A tryptophan, set in a strand among other aromatic residues, marks the binding site on this target, a protein from Dinoroseobacter annotated as polyphosphate kinase (the sequence may cover only one domain). The binder was a nanobody of 118 residues. Every structure and binding effect described here was computed, and none was measured.

Target sequence: MKALRAFCAVSWLAPAWVAAASLPAFAHPHIFIDAGATLVFDEEGRLGAVRIVWAYDSLFSLVVVEERGLDPDFDGVLEPGEAEQLSGFDMNWIEGFAGDSYLLAGGAEVPLTRPLEYDAAYEEGRVVSTHLRALETRVAVGAEPVILQIYDPTYYTSYEIDLPVRLENAPEGCVAEVYVPDPEAASEQLVAALQEFAGSDDPLFEDDFPAVGDLFAHEVRVTCGP

Starting nanobody: EVQLVESGGGLVQPGGSLRLSCTASGMDFSDYPTGWYRQAPGNQRELAATINTGGTINYADSVKGRFTISRDKNTVYLQMNSLKPEDTAVYYCHLLFMGPGGMEFFYWGQGTQVTVSS

Backbone model:
């Protein structure tokens, strides 16, 4: 009888199984948003505002529509008056919420106003909202990138910048590019952060979930130059 | 398509017990805060019992010690013991969705009637 004990790759299976078992017990994220942005320049060629588009996933869109008593017909189109009832549904932010949009210039955060000029629509089974945020201090854009990050620090909401990104009234030589973090590197950092945190199978784990959302931040990087 | 279907309601004598179930199609209950609200005739809908994703439970004072909420992947339960006529209501299960900025969105079932005989 051959002894199979010596060929039980316990160390081989155990390391892989332990790495897989290190995933959090809670499912995150819970909402998926496709995002777009328009970077709005003023007449002096400075960045003055950003207009944000949020296209919500179909499950969350269904929840919003049904909570408001709206009833798309068979072709998934709300009546015109019904669609207008969506405006502002997602704009009554709690105190301290930063809007999941962050603007960086020279490595420093540029404060944004509360949402302005907001609206919403229902398109092909999805709720799509827009809002404008002004920069509290206008920013000249040169060769060093000005960065718009779109992310939820708690990773409850996952954002992808895969809707159009535009420049409005930008000087000649301005370019906007979308940056996506390396998913493998982000996943490794997430696992490391959770292992440091999750010495705890505690019922309060969800309330103490680490703020790792920036690991997955999509960015718009804007440069202007001759 | 997501539907919440309550069951287990009915007529019961005071002091009796009922077990309510709420089954979701197309989703996992453990991924969302969930629970039970109730609405008696002429009253506002009120919380009975809730459980968040981390397993933290909240009961209304009027049901503490008599009602027990639990769940699995597809079903949330409400065990109701020592029932009183005041517990007569339509019982609704729900899922709680949080939007950006802390906006809460409730997704409700159709409700199940509980009648404690008078």
């Amino acid at each position: 009888m051959k002894a199979l004990r010596a060929f039980c790759a316990v160390s081989w299976l155990a390391p892989a199984w332990v790495a897989a078992a290190s995933l959090p017990a809670f499912a995150h994220p819970h909402i998926f948003i496709d995002a777009g942005a328009t970077l709005v320049f003023d007449e002096e060629g400075r960045l003055g505002a950003v207009r944000i588009v949020w296209a919500y996933d179909s499950l969350f869109s269904l929840v919003v529509v049904e909570e408001r008593g709206l009833d798309p017909d068979f072709d998934g189109v709300l009546e015109p008056g019904e669609a207008e009832q969506l405006s502002g549904f997602d704009m009554n932010w709690i105190e301290g919420f930063a809007g999941d949009s962050y603007l960086l210039a020279g490595g420093a955060e540029v404060p944004l106003t509360r949402p302005l000029e907001y609206d919403a629509a229902y398109e092909e089974g999805r709720v799509v909202s827009t809002h404008l945020r002004a920069l509290e201090t206008r920013v000249a854009v040169g060769a060093e990138p000005v960065i718009l990050q779109i992310y939820d620090p708690t990773y409850y909401t996952s954002y992808e910048i895969d809707l159009p990104v535009r420049l409005e009234n930008a000087p000649e030589g301005c370019v906007a590019e979308v940056y996506v973090p390396d998913p493998e590197a982000a996943s490794e950092q997430l696992v490391a952060a959770l292992q440091e945190f999750a010495g705890s199978d505690d019922p309060l784990f969800e309330d103490d979930f680490p703020a790792v959302g920036d690991l997955f931040a999509h960015e718009v990087r804007v440069t202007c130059g001759p | 398509e997501v539907q919440l279907v309550e069951s287990g309601g009915g007529l019961v004598q005071p002091g009796g017990s009922l077990r309510l179930s709420c089954t979701a199609s197309g989703m996992d209950f453990s991924d969302y805060p969930t629970g039970w609200y109730r609405q008696a005739p002429g009253n506002q809908r009120e919380l009975a019992a809730t459980i968040n994703t981390g397993g933290t439970i909240n009961y209304a004072d009027s049901v503490k010690g008599r009602f027990t909420i639990s769940r699995d992947k597809n079903t949330v339960y409400l065990q109701m013991n020592s029932l009183k006529p005041e517990d007569t209501a339509v019982y609704y299960c729900h899922l709680l969705f949080m939007g950006p900025g802390g906006m809460e969105f409730f997704y409700w079932g159709q409700g199940t009637q509980v009648t404690v005989s008078s």

Residues are numbered sequentially along each chain, without an antibody numbering scheme. The tryptophan, W54, lay near the target's Y56 and F97, while a helical stretch presented L59, F60, L62, V63 and V64, followed by the acidic E66 and E67. The starting nanobody met these surfaces mainly through its CDR3 loop. All replacements below were made in the nanobody.

## Mutant 1: M103Q

M103Q, in CDR3, came out ahead of the starting design in the prediction. Methionine had simply rested against the target's N92. Glutamine kept that contact and added hydrogen bonds to the backbone of the target's F89 and N92, while the nanobody's Y32 gained a contact with target H30. An amide probably suits this spot because it offers a partner to exposed loop backbone with little change in side-chain size. This mutant became the best design so far.

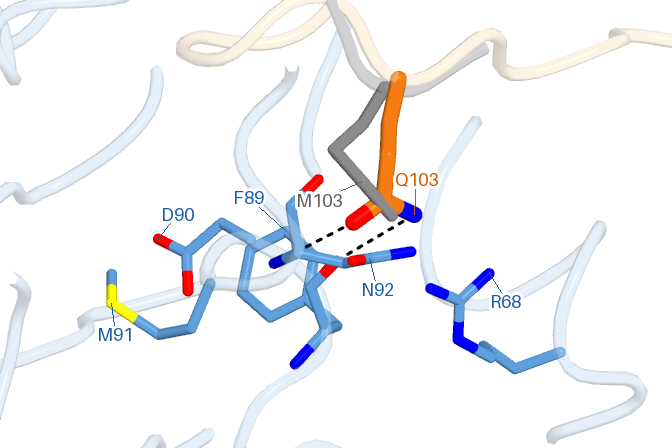
M103Q near target F89, D90, M91 and N92, with the old side chain gray, the new one orange and target residues blue. Only one of the repeated predictions is pictured each time, with dashes for its possible hydrogen bonds; the text counts only contacts that most of the models share.

## Mutant 2: M98R

The CDR3 replacement M98R was predicted to be tolerated, with no clear gain. Like methionine, arginine lay against the target's Y156 and hydrogen-bonded to it through the backbone. It also formed a salt bridge with target E206, although the nanobody's E1 now sat near the like-charged target E66. Exposed salt bridges often yield little because both partners must shed water, which may apply here. The replacement was not kept.

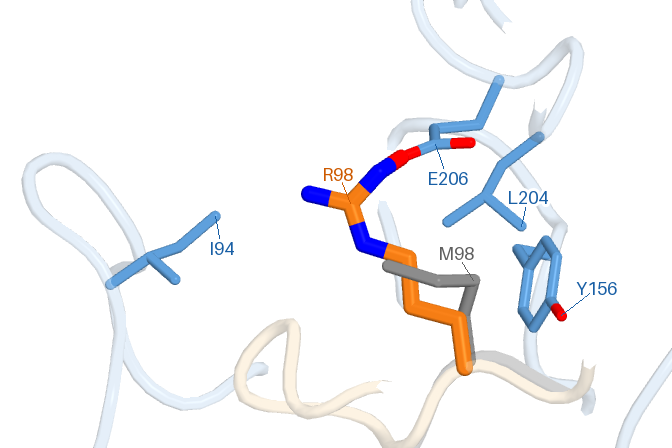
M98R with target I94, Y156, L204 and E206.

## Mutant 3: G99T

G99T, also in CDR3, left the ranking essentially unchanged. Glycine had only grazed the target's I31 and F60, whereas threonine reached F60, F89 and D90, and the neighboring P100 gained contacts with target I33 and F97. However, the nanobody's M98 lost its hydrogen bond to Y156, and two CDR1 contacts disappeared. Gains and losses may have cancelled, and glycine stayed.

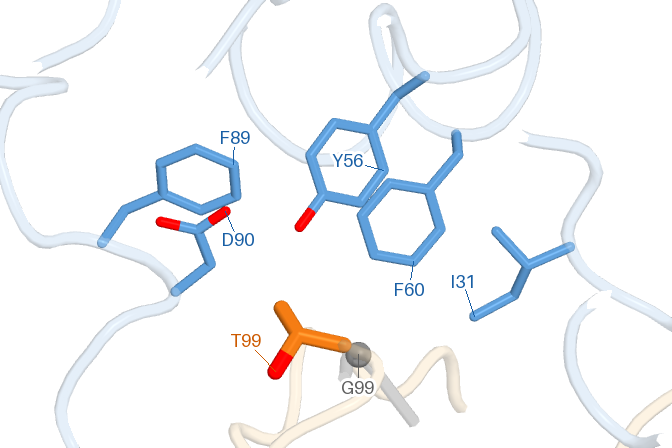
G99T with target I31, Y56, F60, F89 and D90.

## Mutant 4: P100S

For P100S, in the middle of CDR3, the predicted effect was strongly negative. Proline had nestled against the target's W54 and Y56. The serine mutant could not be placed reliably on the target, so its contacts are unknown. Proline both restricts a loop's backbone and offers a nonpolar ring to aromatic faces, and serine plausibly forfeited both benefits.

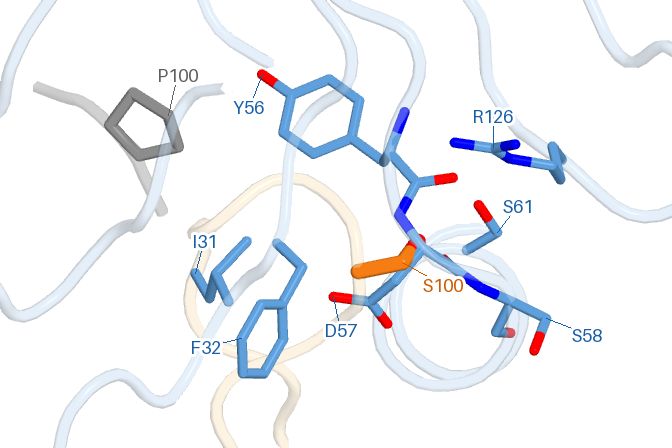
P100S laid onto the earlier design's pose, with target residues including I31, F32, Y56 and D57.

## Mutant 5: M98R + G99S + Y107F

The CDR3 combination M98R + G99S + Y107F ranked better than the best design so far. R98 preserved the interactions with the target's Y156, this time without a salt bridge. S99 only brushed target I31, F60 and D90. F107 retained tyrosine's contacts with target L62 and V63 and added E66, while the nanobody's D31 and Y32 each lost a contact.

Removing a hydroxyl beside a nonpolar helix face may have helped, but no single replacement can be credited. Only M98R had been tested alone, and it had been neutral. All three were carried forward with M103Q.

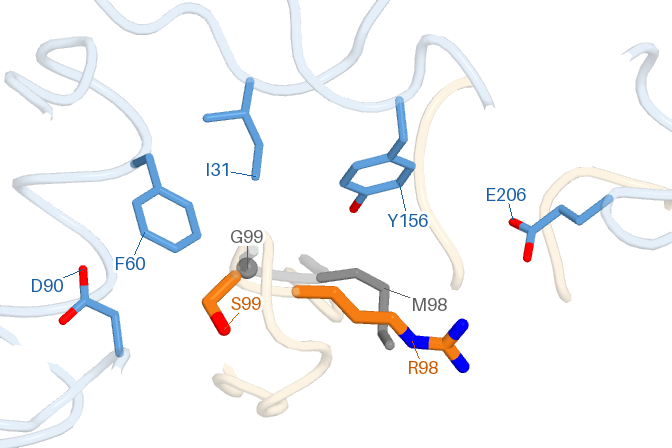
M98R and G99S with target I31, F60, D90, Y156 and E206.

## Mutant 6: T56I

T56I, in CDR2, made no appreciable difference to the prediction. Threonine had no consistent target partner, and isoleucine reached the target's L204. One peripheral nonpolar contact was apparently too little to matter, and threonine was retained.

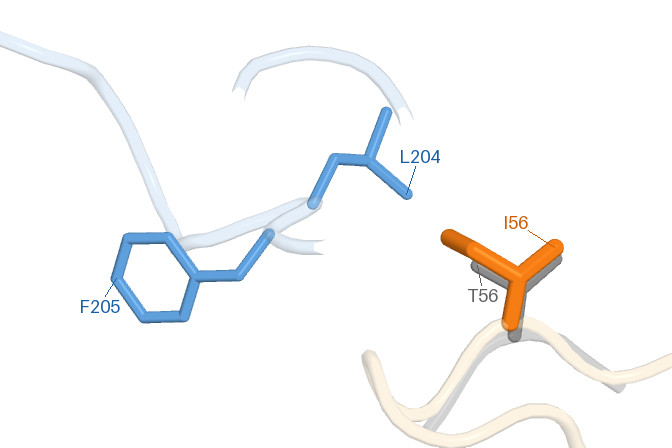
T56I with target L204 and F205.

## Mutant 7: F106H

With F106H in CDR3, the design came out behind in the prediction. Both side chains made only glancing contact with the target's E67, so the local contacts did not explain the result. Elsewhere, the nanobody's V2, M27 and F97 all lost touch with target L59, although a few new contacts appeared, including a backbone hydrogen bond from V2 to target E66. Phenylalanine may have supported the loop arrangement that covered L59, and it was kept.

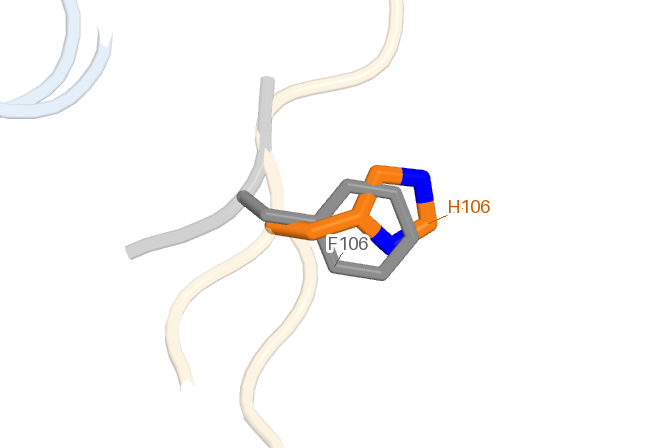
F106H, with no target residue close enough to be drawn.

## Mutant 8: R98S

R98S ranked level with the best design so far. Serine maintained both the contact and the backbone hydrogen bond with the target's Y156. The nanobody's Y32 regained target H30, and its M27 slipped off target L59. Methionine, arginine and serine had now performed similarly in single replacements, suggesting that this position worked chiefly through its backbone. Arginine remained.

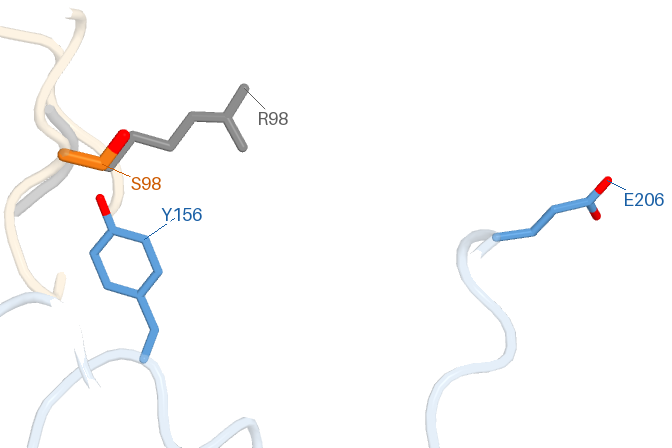
R98S with target Y156 and E206.

## Mutant 9: P33H

P33H, in CDR1, was predicted to be advantageous. Neither proline nor histidine touched the target consistently, but the neighboring residues changed: D31 gained a hydrogen bond to the target's H28, and Y32 settled against target H30. The nanobody's E1 also approached target E66, an unfavorable pairing of charges. Replacing proline may have let CDR1 fit the histidine-bearing target loop more closely. This mutant became the best design so far.

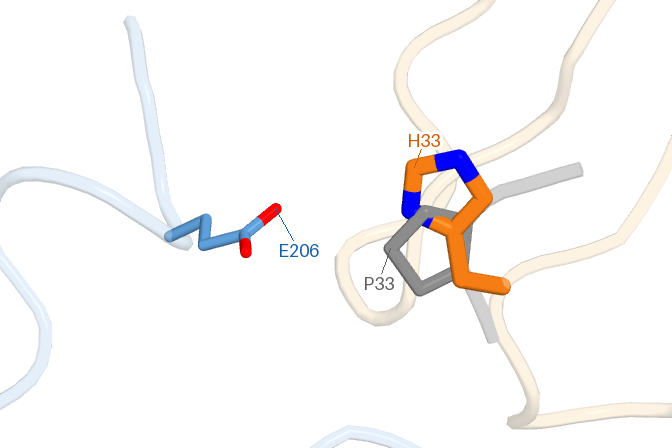
P33H with target E206.

## Mutant 10: S30L

The predicted effect of S30L, another CDR1 replacement, was neutral. Neither serine nor leucine found a lasting partner on the target, so the added nonpolar surface apparently went unused. Serine stayed.

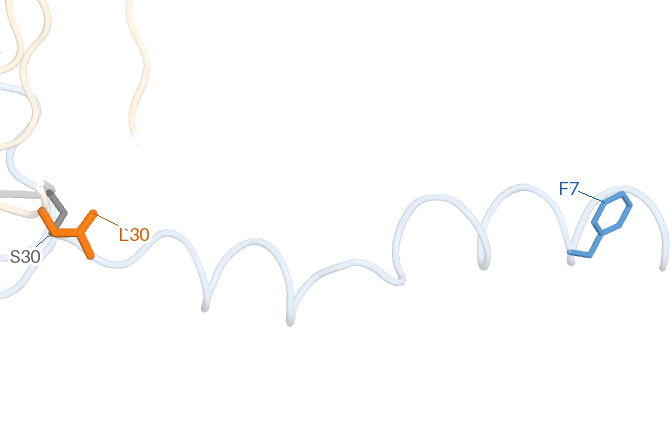
S30L with target F7.

## Mutant 11: F107D

F107D was predicted to be severely damaging. Phenylalanine had spanned the target's L62, V63 and E66. Aspartate kept only the V63 contact and placed a negative charge near E66. The nanobody also lost the M27 contact with target L59 and the D31 hydrogen bond to target H28, though F106 gained a backbone hydrogen bond to target E67. Lost nonpolar coverage and charge repulsion probably both contributed, and the replacement was discarded.

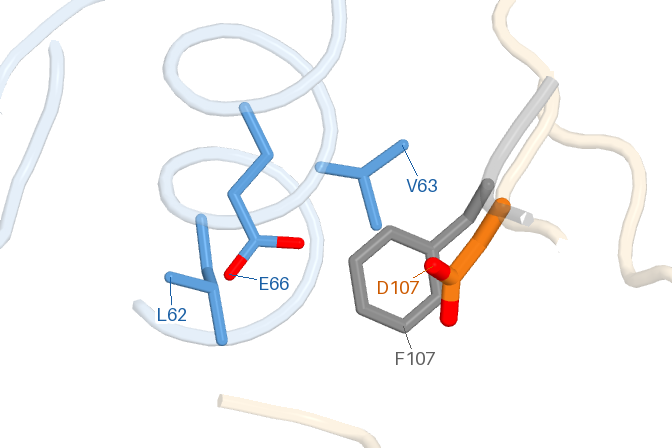
F107D with target L62, V63 and E66.

## Mutant 12: P100I

P100I fell far behind in the prediction. Proline had fitted against the target's W54, Y56 and F97, whereas the isoleucine mutant yielded no trustworthy model of the complex. Since a small polar residue and a larger nonpolar one had both fared badly, proline's compact ring or its backbone constraint seemed to matter more than hydrophobicity alone.

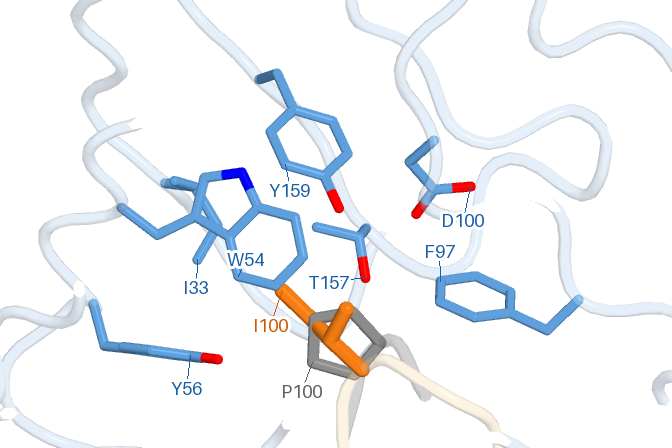
P100I with target residues including I33, W54, Y56 and F97.

## Mutant 13: F97V

F97V, in the nanobody's CDR3, ranked worse. Phenylalanine had covered the target's L59, F60 and V63, but valine reached only the last two. New contacts from S99 to target F60 and from P100 to target I33 did not make up the difference. Valine was probably too short to span the patch, and it was not kept.

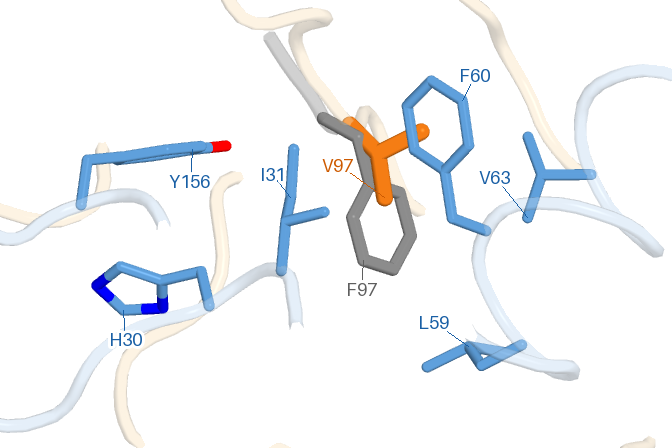
F97V with target residues including L59, F60 and V63.

## Mutant 14: F97L

F97L was predicted to be tolerated, ranking about the same as the best design so far. Leucine preserved all three contacts, with the target's L59, F60 and V63. This suggested that the position needed nonpolar reach but not necessarily an aromatic ring. Phenylalanine was retained.

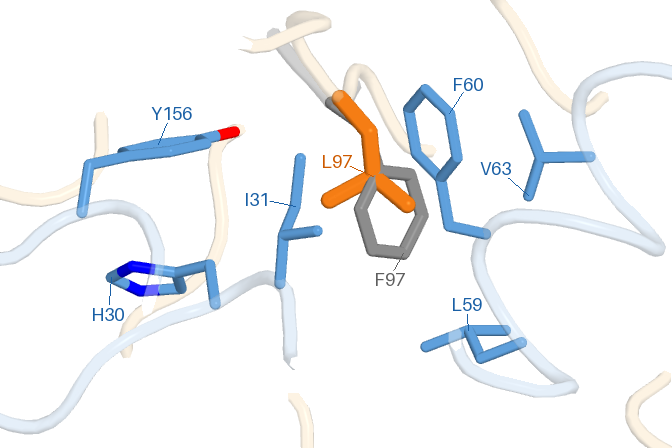
F97L with target residues including L59, F60 and V63.

## Mutant 15: F97T

F97T had a large negative predicted effect. Like valine, threonine touched the target's F60 and V63 but missed L59. In addition, the nanobody's V2 shifted from target L59 to L62, and its Y32 lost target H30. Threonine is about the size of valine, so its steeper decline may reflect the cost of placing a hydroxyl against a nonpolar surface. It was discarded.

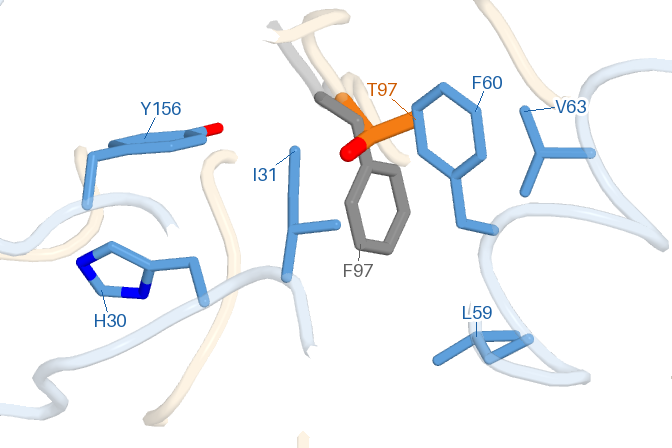
F97T with target residues including L59, F60 and V63.

## The final design

The best design overall was mutant 9, carrying P33H + M98R + G99S + M103Q + Y107F. It ranked far better than the starting nanobody, and its interface was predicted with confidence.

Final nanobody: EVQLVESGGGLVQPGGSLRLSCTASGMDFSDYHTGWYRQAPGNQRELAATINTGGTINYADSVKGRFTISRDKNTVYLQMNSLKPEDTAVYYCHLLFRSPGGQEFFFWGQGTQVTVSS

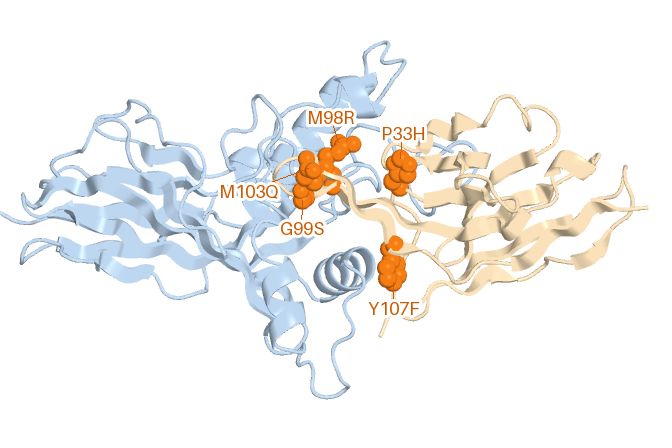
The whole final complex, with the target pale blue, the nanobody pale orange and the side chains that differ from the start as orange spheres.

## What the target wants from a binder

The predictions favored nonpolar coverage of the target helix. Nanobody position 97 needed phenylalanine or leucine to span L59, F60 and V63, and position 107 suited an uncharged aromatic ring over L62 and V63. The nanobody's F105 contacted target F60, V64, E67 and F89, though it was never varied. At the aromatic cluster around target W54, proline at position 100 was strongly preferred to both alternatives tried.

Along the target's loops, the predictions favored hydrogen bonding, notably glutamine at position 103 reaching the backbone of N92. Backbone bonds from nanobody positions 98 and 101 engaged target Y156 and I94. Histidine at 33 and phenylalanine at 106 appeared to help indirectly, while positions 30, 56, 98 and 99 accepted the alternatives tested. The changes to avoid were a short or polar side chain at 97, loss of proline at 100, histidine at 106, and an acidic residue at 107 beside the target's E66.